# Designing a minibinder against a Neiella lipoprotein

The target is an ABC-type transport auxiliary lipoprotein component domain-containing protein from Neiella.

Target sequence: MNALKIYAAMLAATLVIGCASPPQQPNQYSLIASPVELNGVTNSSLSGLLEVRRVLVADYLNDPRIMAQVGDNQLISLPRQRWASPLAGELSALTVETFARALPDVKVLAGSSPEQETMVLEIEVNRFHLISDSQLRVAGRYQLKQPDGNYITGQFQREASFVANNYDDAVDQMRTIWIDEMTRIAGDLK

Starting design: SEEDVERTLAEADRAYLAAVGKTDDFSKKFNLELALAQAVKNVEQGKDLDETMRNLYRSIDAILAS

The two are predicted to dock like this:
């Protein structure tokens, strides 16, 4: 009896089971698939170096799936709605692009800079999730180290509506909130 | 088993898709995805697969009837 025929039969049975019932592919969303467009607001008087450190996200935001809040204290991941890449990286890239557009004479660095005269931005995102079929929540805080060693700190908490059960619009609203908040921070720089 | 988990997740996904096709109500569609999300979470936590699917079907029926 040929052992190769036995292996082939066992392999074929395994493949039939695996291939017969795969789940559908989830939708994937990106905050950076489209370029940042700022609506007529540019502060070109500021120059220098700005280091944008990688955005820190709350641990629950490390799940690749978009999160939804249920009631006051439960978060659950949406199986069919995913970020195209890790959210921390998405937000870091979106932040760099937004500051580069808002501050055209500032060199924006997407990583560590050893230079003491570099402005350094650190952001923590505490909430970035849906709270219903049409409402979402974005919250975070930031610290900006200025070249003179002084710090600016702040926080943002936003809730916004999106077209019910339209996750493209939900992501667009989250993106708009983020761009608006980063632009506001850029306007506070000296 | 891993094969049973995969088969259960595929069945849950098919149940969800069939249910979503039965309504144009956006709140019901959202609640159906939350029901699927709970089933996926239960499977990931190692809960009983048959009970998970019974709870999912029960949730689907309740959502569509609401």

Every structure and outcome here comes from prediction, and none from measurement.

## L36Y

What does L36Y do to the binder's affinity for the target?

Result: Predicted affinity rises sharply, and this variant becomes the working design. Tyr36, in the binder's second helix, rests against the target's Pro79 and Arg80, as leucine did. A flat ring probably covers these loop residues better, outweighing lost hydrogen bonds to the target's Asp133 and Arg80 backbone.

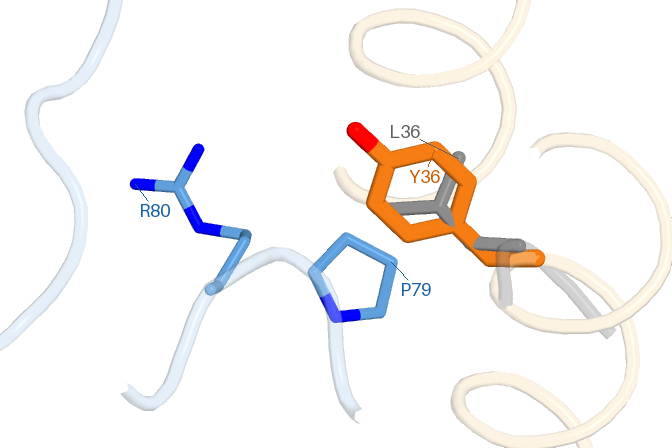
L36Y beside Pro79 and Arg80, with the old side chain gray, the new one orange and target residues blue. Dashes in these pictures mark polar contacts in a single prediction; some don't hold up in repeat predictions, and the text doesn't count them.

## Y16F, E33M and Q38R

How does this variant compare with the working design?

Result: It falls far short, with no reliable binding mode predicted. In the working design, Tyr16 and Gln38 lie against the target's Arg80 and Ile76, while Glu33 hydrogen-bonds to its Gln81 and Tyr167. Methionine cannot replace those bonds, a plausible cause, though any of the substitutions could contribute.

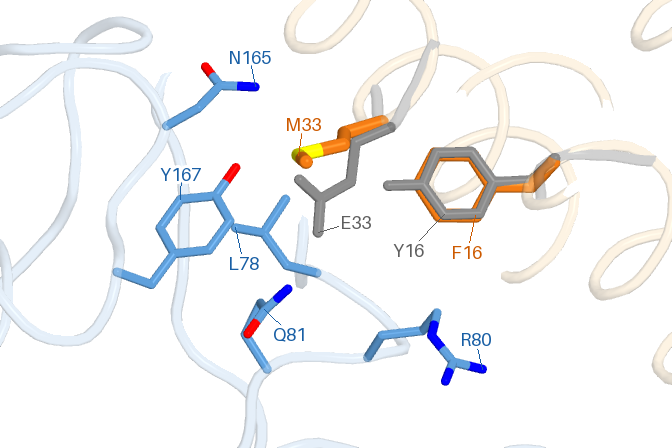
E33M and Y16F, overlaid on the earlier pose, near target Arg80, Gln81 and Tyr167.

## F30R

Does F30R strengthen or weaken the complex?

Result: It greatly weakens the predicted complex, leaving the binder's placement uncertain. The binder's Phe30 sits against the target's Ser132 and Asp133. Arginine might seem a natural partner for aspartate, but this spot apparently needs an aromatic surface more than a charge.

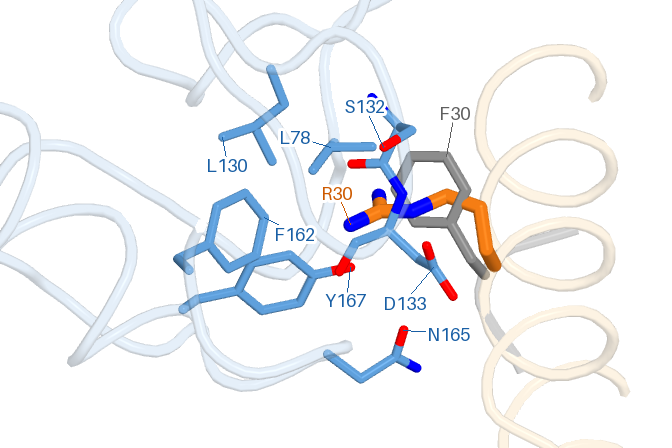
F30R, overlaid on the earlier pose, near target Leu130, Ser132, Asp133 and Tyr167.

## Y16F and L34F

True or false: this pair makes the binder weaker.

Result: True, by a wide predicted margin. Phe16 still meets the target's Arg80, and Phe34 extends leucine's contact with target Val70 to Ala68, Ile76 and Leu78. However, the binder's Phe26 loses target Ala164 and Asn165, and its Phe30 trades Ser132 for Asn165 and Tyr167. Extra bulk may disturb neighboring packing, although the missing hydroxyl at 16 could also matter.

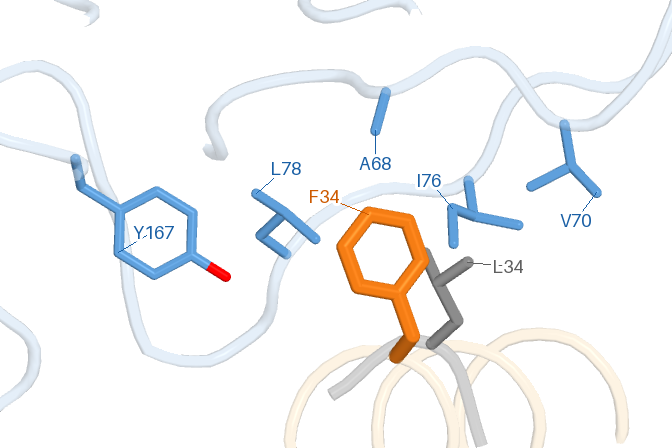
L34F among target Ala68, Val70, Ile76 and Leu78.

## S27K

What does S27K do to affinity?

Result: Nothing meaningful is predicted, so the working design keeps serine. Either side chain only grazes the target's Asp133, and the added positive charge forms no salt bridge here.

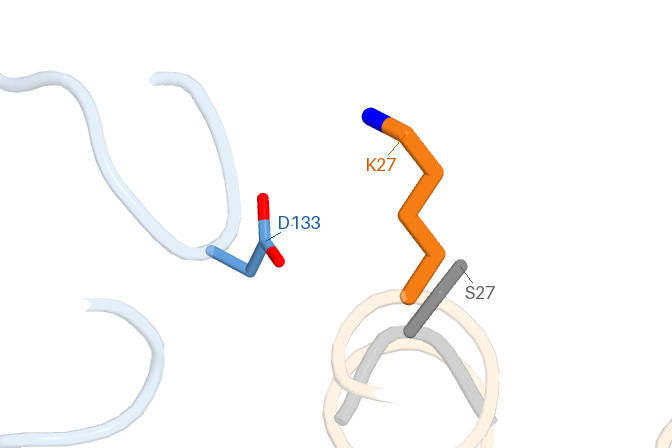
S27K beside target Asp133.

## D13Y, Q38M and V40F

How does this variant measure up to the working design?

Result: Its predicted binding is much weaker. Tyr13, in the binder's first helix, touches the target's Pro23 and hydrogen-bonds to Arg80, but gives up aspartate's salt bridge to that arginine. Met38 has less contact with target Ile76 than glutamine had, and Phe40 simply inherits valine's contact with Pro79. Losing the charge pair may hurt, but its share cannot be separated.

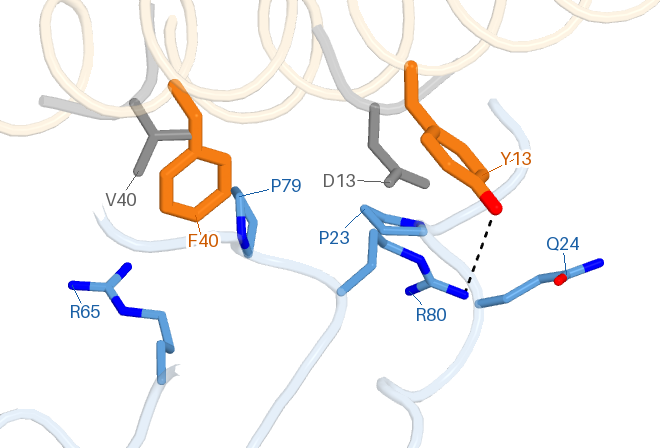
D13Y and V40F near target Pro23, Pro79 and Arg80.

## E44A

Is the complex stronger or weaker with E44A?

Result: It is predicted to be far weaker. The binder's Glu44 forms a salt bridge with the target's Arg65, whereas short, uncharged alanine holds no lasting contact. New contacts with target Asp133 and Asn165 do not compensate, suggesting that the bridge is an important anchor.

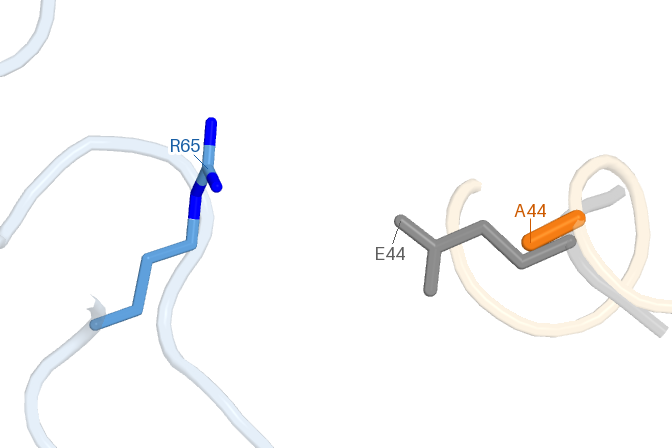
E44A opposite target Arg65.

## S27K and Q38F

True or false: these substitutions weaken binding.

Result: False; predicted binding improves, and both enter the working design. Phe38 spreads over the target's Val70, Gln74 and Ile76, a largely hydrophobic strand surface where glutamine reached only Ile76. The binder's Lys41 also settles against Ile76, and Lys27 now forms a salt bridge with target Asp133. Since S27K alone made little difference, Phe38 probably drives the gain, perhaps helped by that bridge.

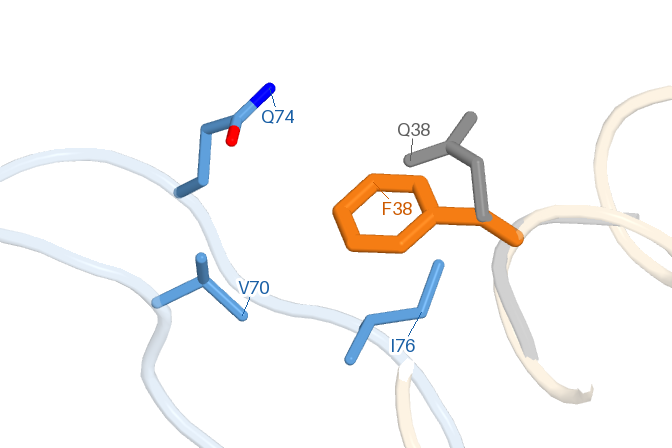
Q38F against target Val70, Gln74 and Ile76.

## E33G and Y36N

What happens to affinity with E33G and Y36N?

Result: Predicted affinity drops steeply, and no convincing pose emerges. Glycine removes the side chain that bonded to the target's Gln81 and Tyr167, and tends to destabilize helices. Asparagine removes the ring covering target Pro79 and Arg80. Either loss could be responsible.

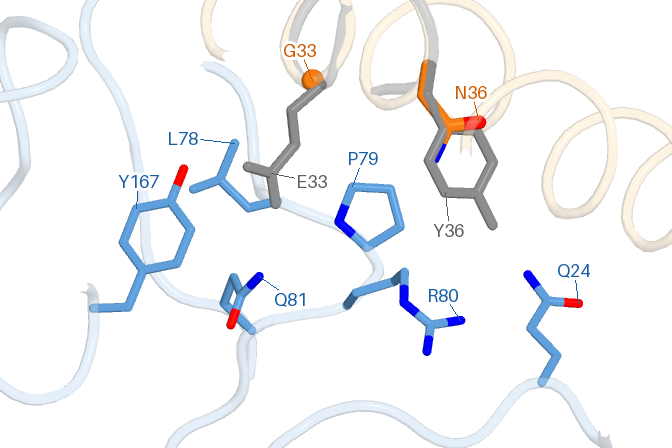
E33G and Y36N, overlaid on the earlier pose, near target Pro79, Arg80, Gln81 and Tyr167.

## R14Q

How does R14Q compare with the working design?

Result: The two are closely matched in prediction, and arginine stays. The binder's Arg14 only brushes the target's Ser21, and glutamine makes no consistent contact, so little seems to depend on this position.

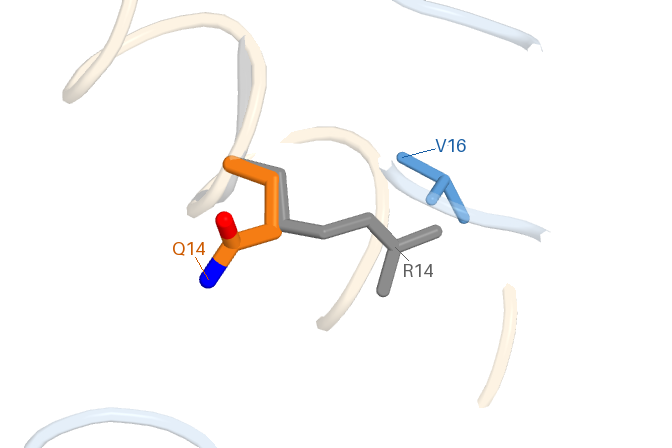
R14Q with target Val16, the old binder overlaid on the new pose.

## F38Y

Does F38Y tighten or loosen the complex?

Result: It does neither in the prediction, and phenylalanine stays. Tyr38 keeps the target's Ile76 and hydrogen-bonds to Gln74, but loses Val70, while the binder's Lys41 leaves Ile76. The polar gain may roughly offset the lost packing.

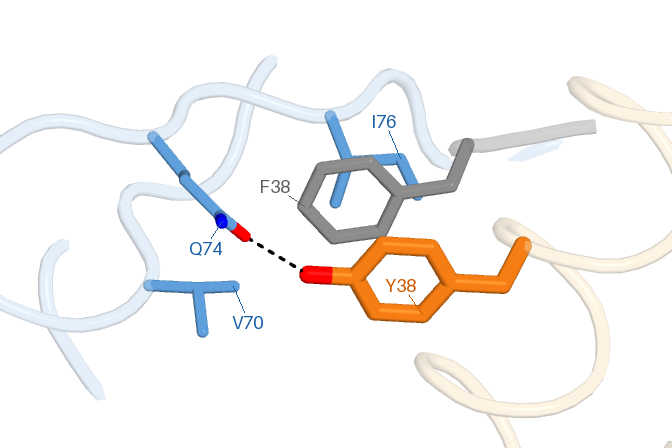
F38Y beside target Val70, Gln74 and Ile76.

## L17I and A37P

True or false: L17I with A37P makes a weaker binder.

Result: True; predicted binding is far poorer, with no dependable pose. The binder's Leu17 leans on target Arg80, and its small Ala37 fits against Ile76 and Pro79. Proline in mid-helix breaks backbone hydrogen bonding, making it the likelier culprit, though isoleucine is not tested separately.

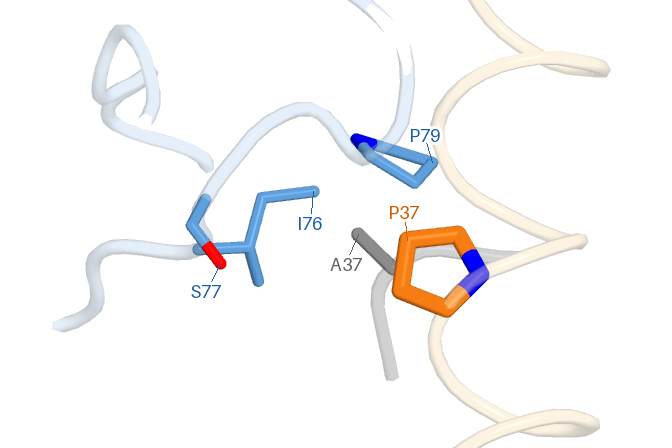
A37P near target Ile76, Ser77 and Pro79.

## D13Y, R14Q and E44D

What do these substitutions do to affinity?

Result: They lower it in the prediction. Tyr13 again replaces the salt bridge to target Arg80 with a hydrogen bond and packing. Asp44 keeps its charge but loses target Arg65, probably because it is too short. The binder shifts, its Phe26 gaining contacts while its Val40 and Lys41 lose theirs. Gln14, again without a steady partner, was harmless alone, so suspicion falls on the broken bridges.

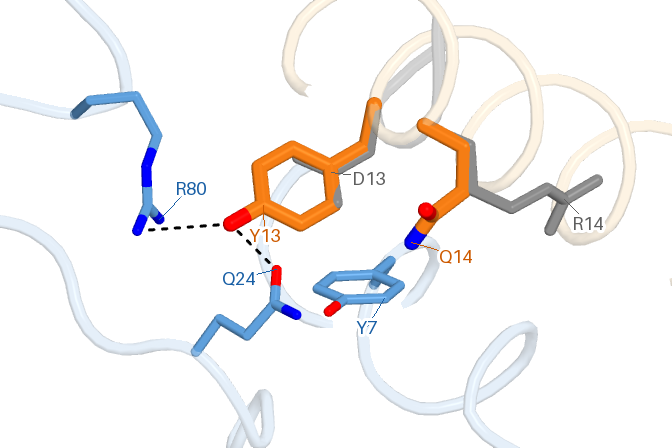
D13Y and R14Q near target Tyr7, Gln24 and Arg80, the old binder overlaid on the new pose.

## F26P, F30W and K41R

How does this variant fare against the working design?

Result: It is predicted to bind better, and becomes the working design. In a shifted pose, Trp30 keeps phenylalanine's contacts with the target's Ser132 and Asp133 and also reaches Ala68, Leu130 and Tyr167. Arg41 retains target Ile76 and adds a hydrogen bond to Gln74. Pro26 keeps target Ala164 but loses Asn165; it sits near the start of its helix, where proline is more easily tolerated. The larger ring is an attractive explanation, but no substitution is isolated.

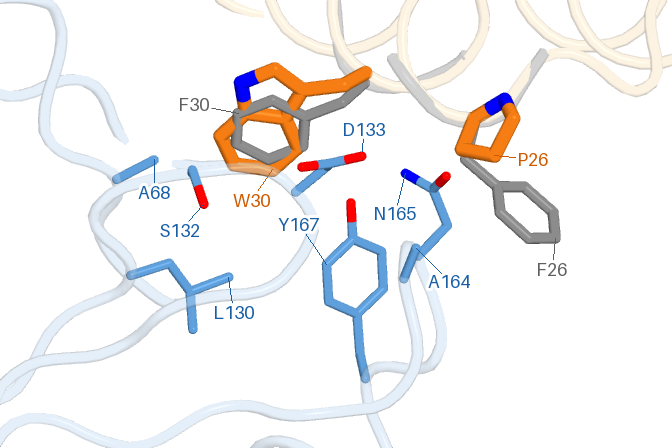
F30W and F26P near target Ala68, Leu130, Ser132, Asp133, Ala164 and Tyr167.

## Y36F

Does Y36F strengthen or weaken the complex?

Result: Predicted binding barely changes, so tyrosine stays. Although the pose shifts, Phe36 still covers the target's Pro79 and Arg80. This suggests that the earlier gain over leucine comes from the ring, with little owed to the hydroxyl.

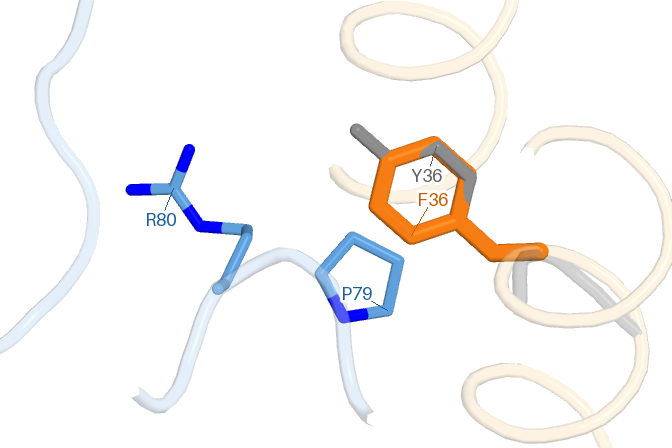
Y36F against target Pro79 and Arg80, the old binder overlaid on the new pose.

## What this target wants

The best design carries F26P, S27K, F30W, L36Y, Q38F and K41R. Its interface is modelled with confidence, and it is predicted to bind far better than the starting design.

Final design: SEEDVERTLAEADRAYLAAVGKTDDPKKKWNLELAYAFAVRNVEQGKDLDETMRNLYRSIDAILAS

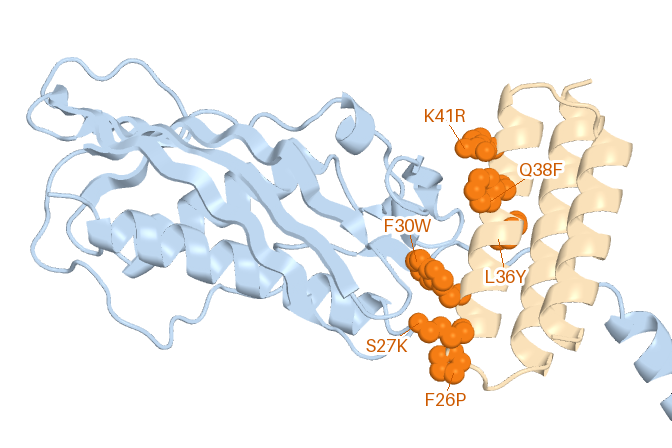
The final complex, with the target pale blue, the binder pale orange and side chains that differ from the start as orange spheres.

The predictions favor aromatic side chains along the binder's second helix: tyrosine or phenylalanine at 36 over the target's Pro79 and Arg80, either ring at 38 against its Ile76, and a ring at 30, where tryptophan reaches its Leu130 and Tyr167.

They also favor keeping Glu44 opposite the target's Arg65. With less direct evidence, they support Asp13 opposite its Arg80, Glu33 bonded to its Gln81 and Tyr167, and a small alanine at 37. The binder's Lys27 and Arg41 add polar links to target Asp133 and Gln74, though neither is shown to help alone.

The computed outcomes argue against arginine at 30 and against removing or, probably, shortening the acidic side chain at 44. Proline at 37, tyrosine at 13, loss of Glu33 and phenylalanine at 16, 34 or 40 also warrant caution, although each appears only alongside other substitutions.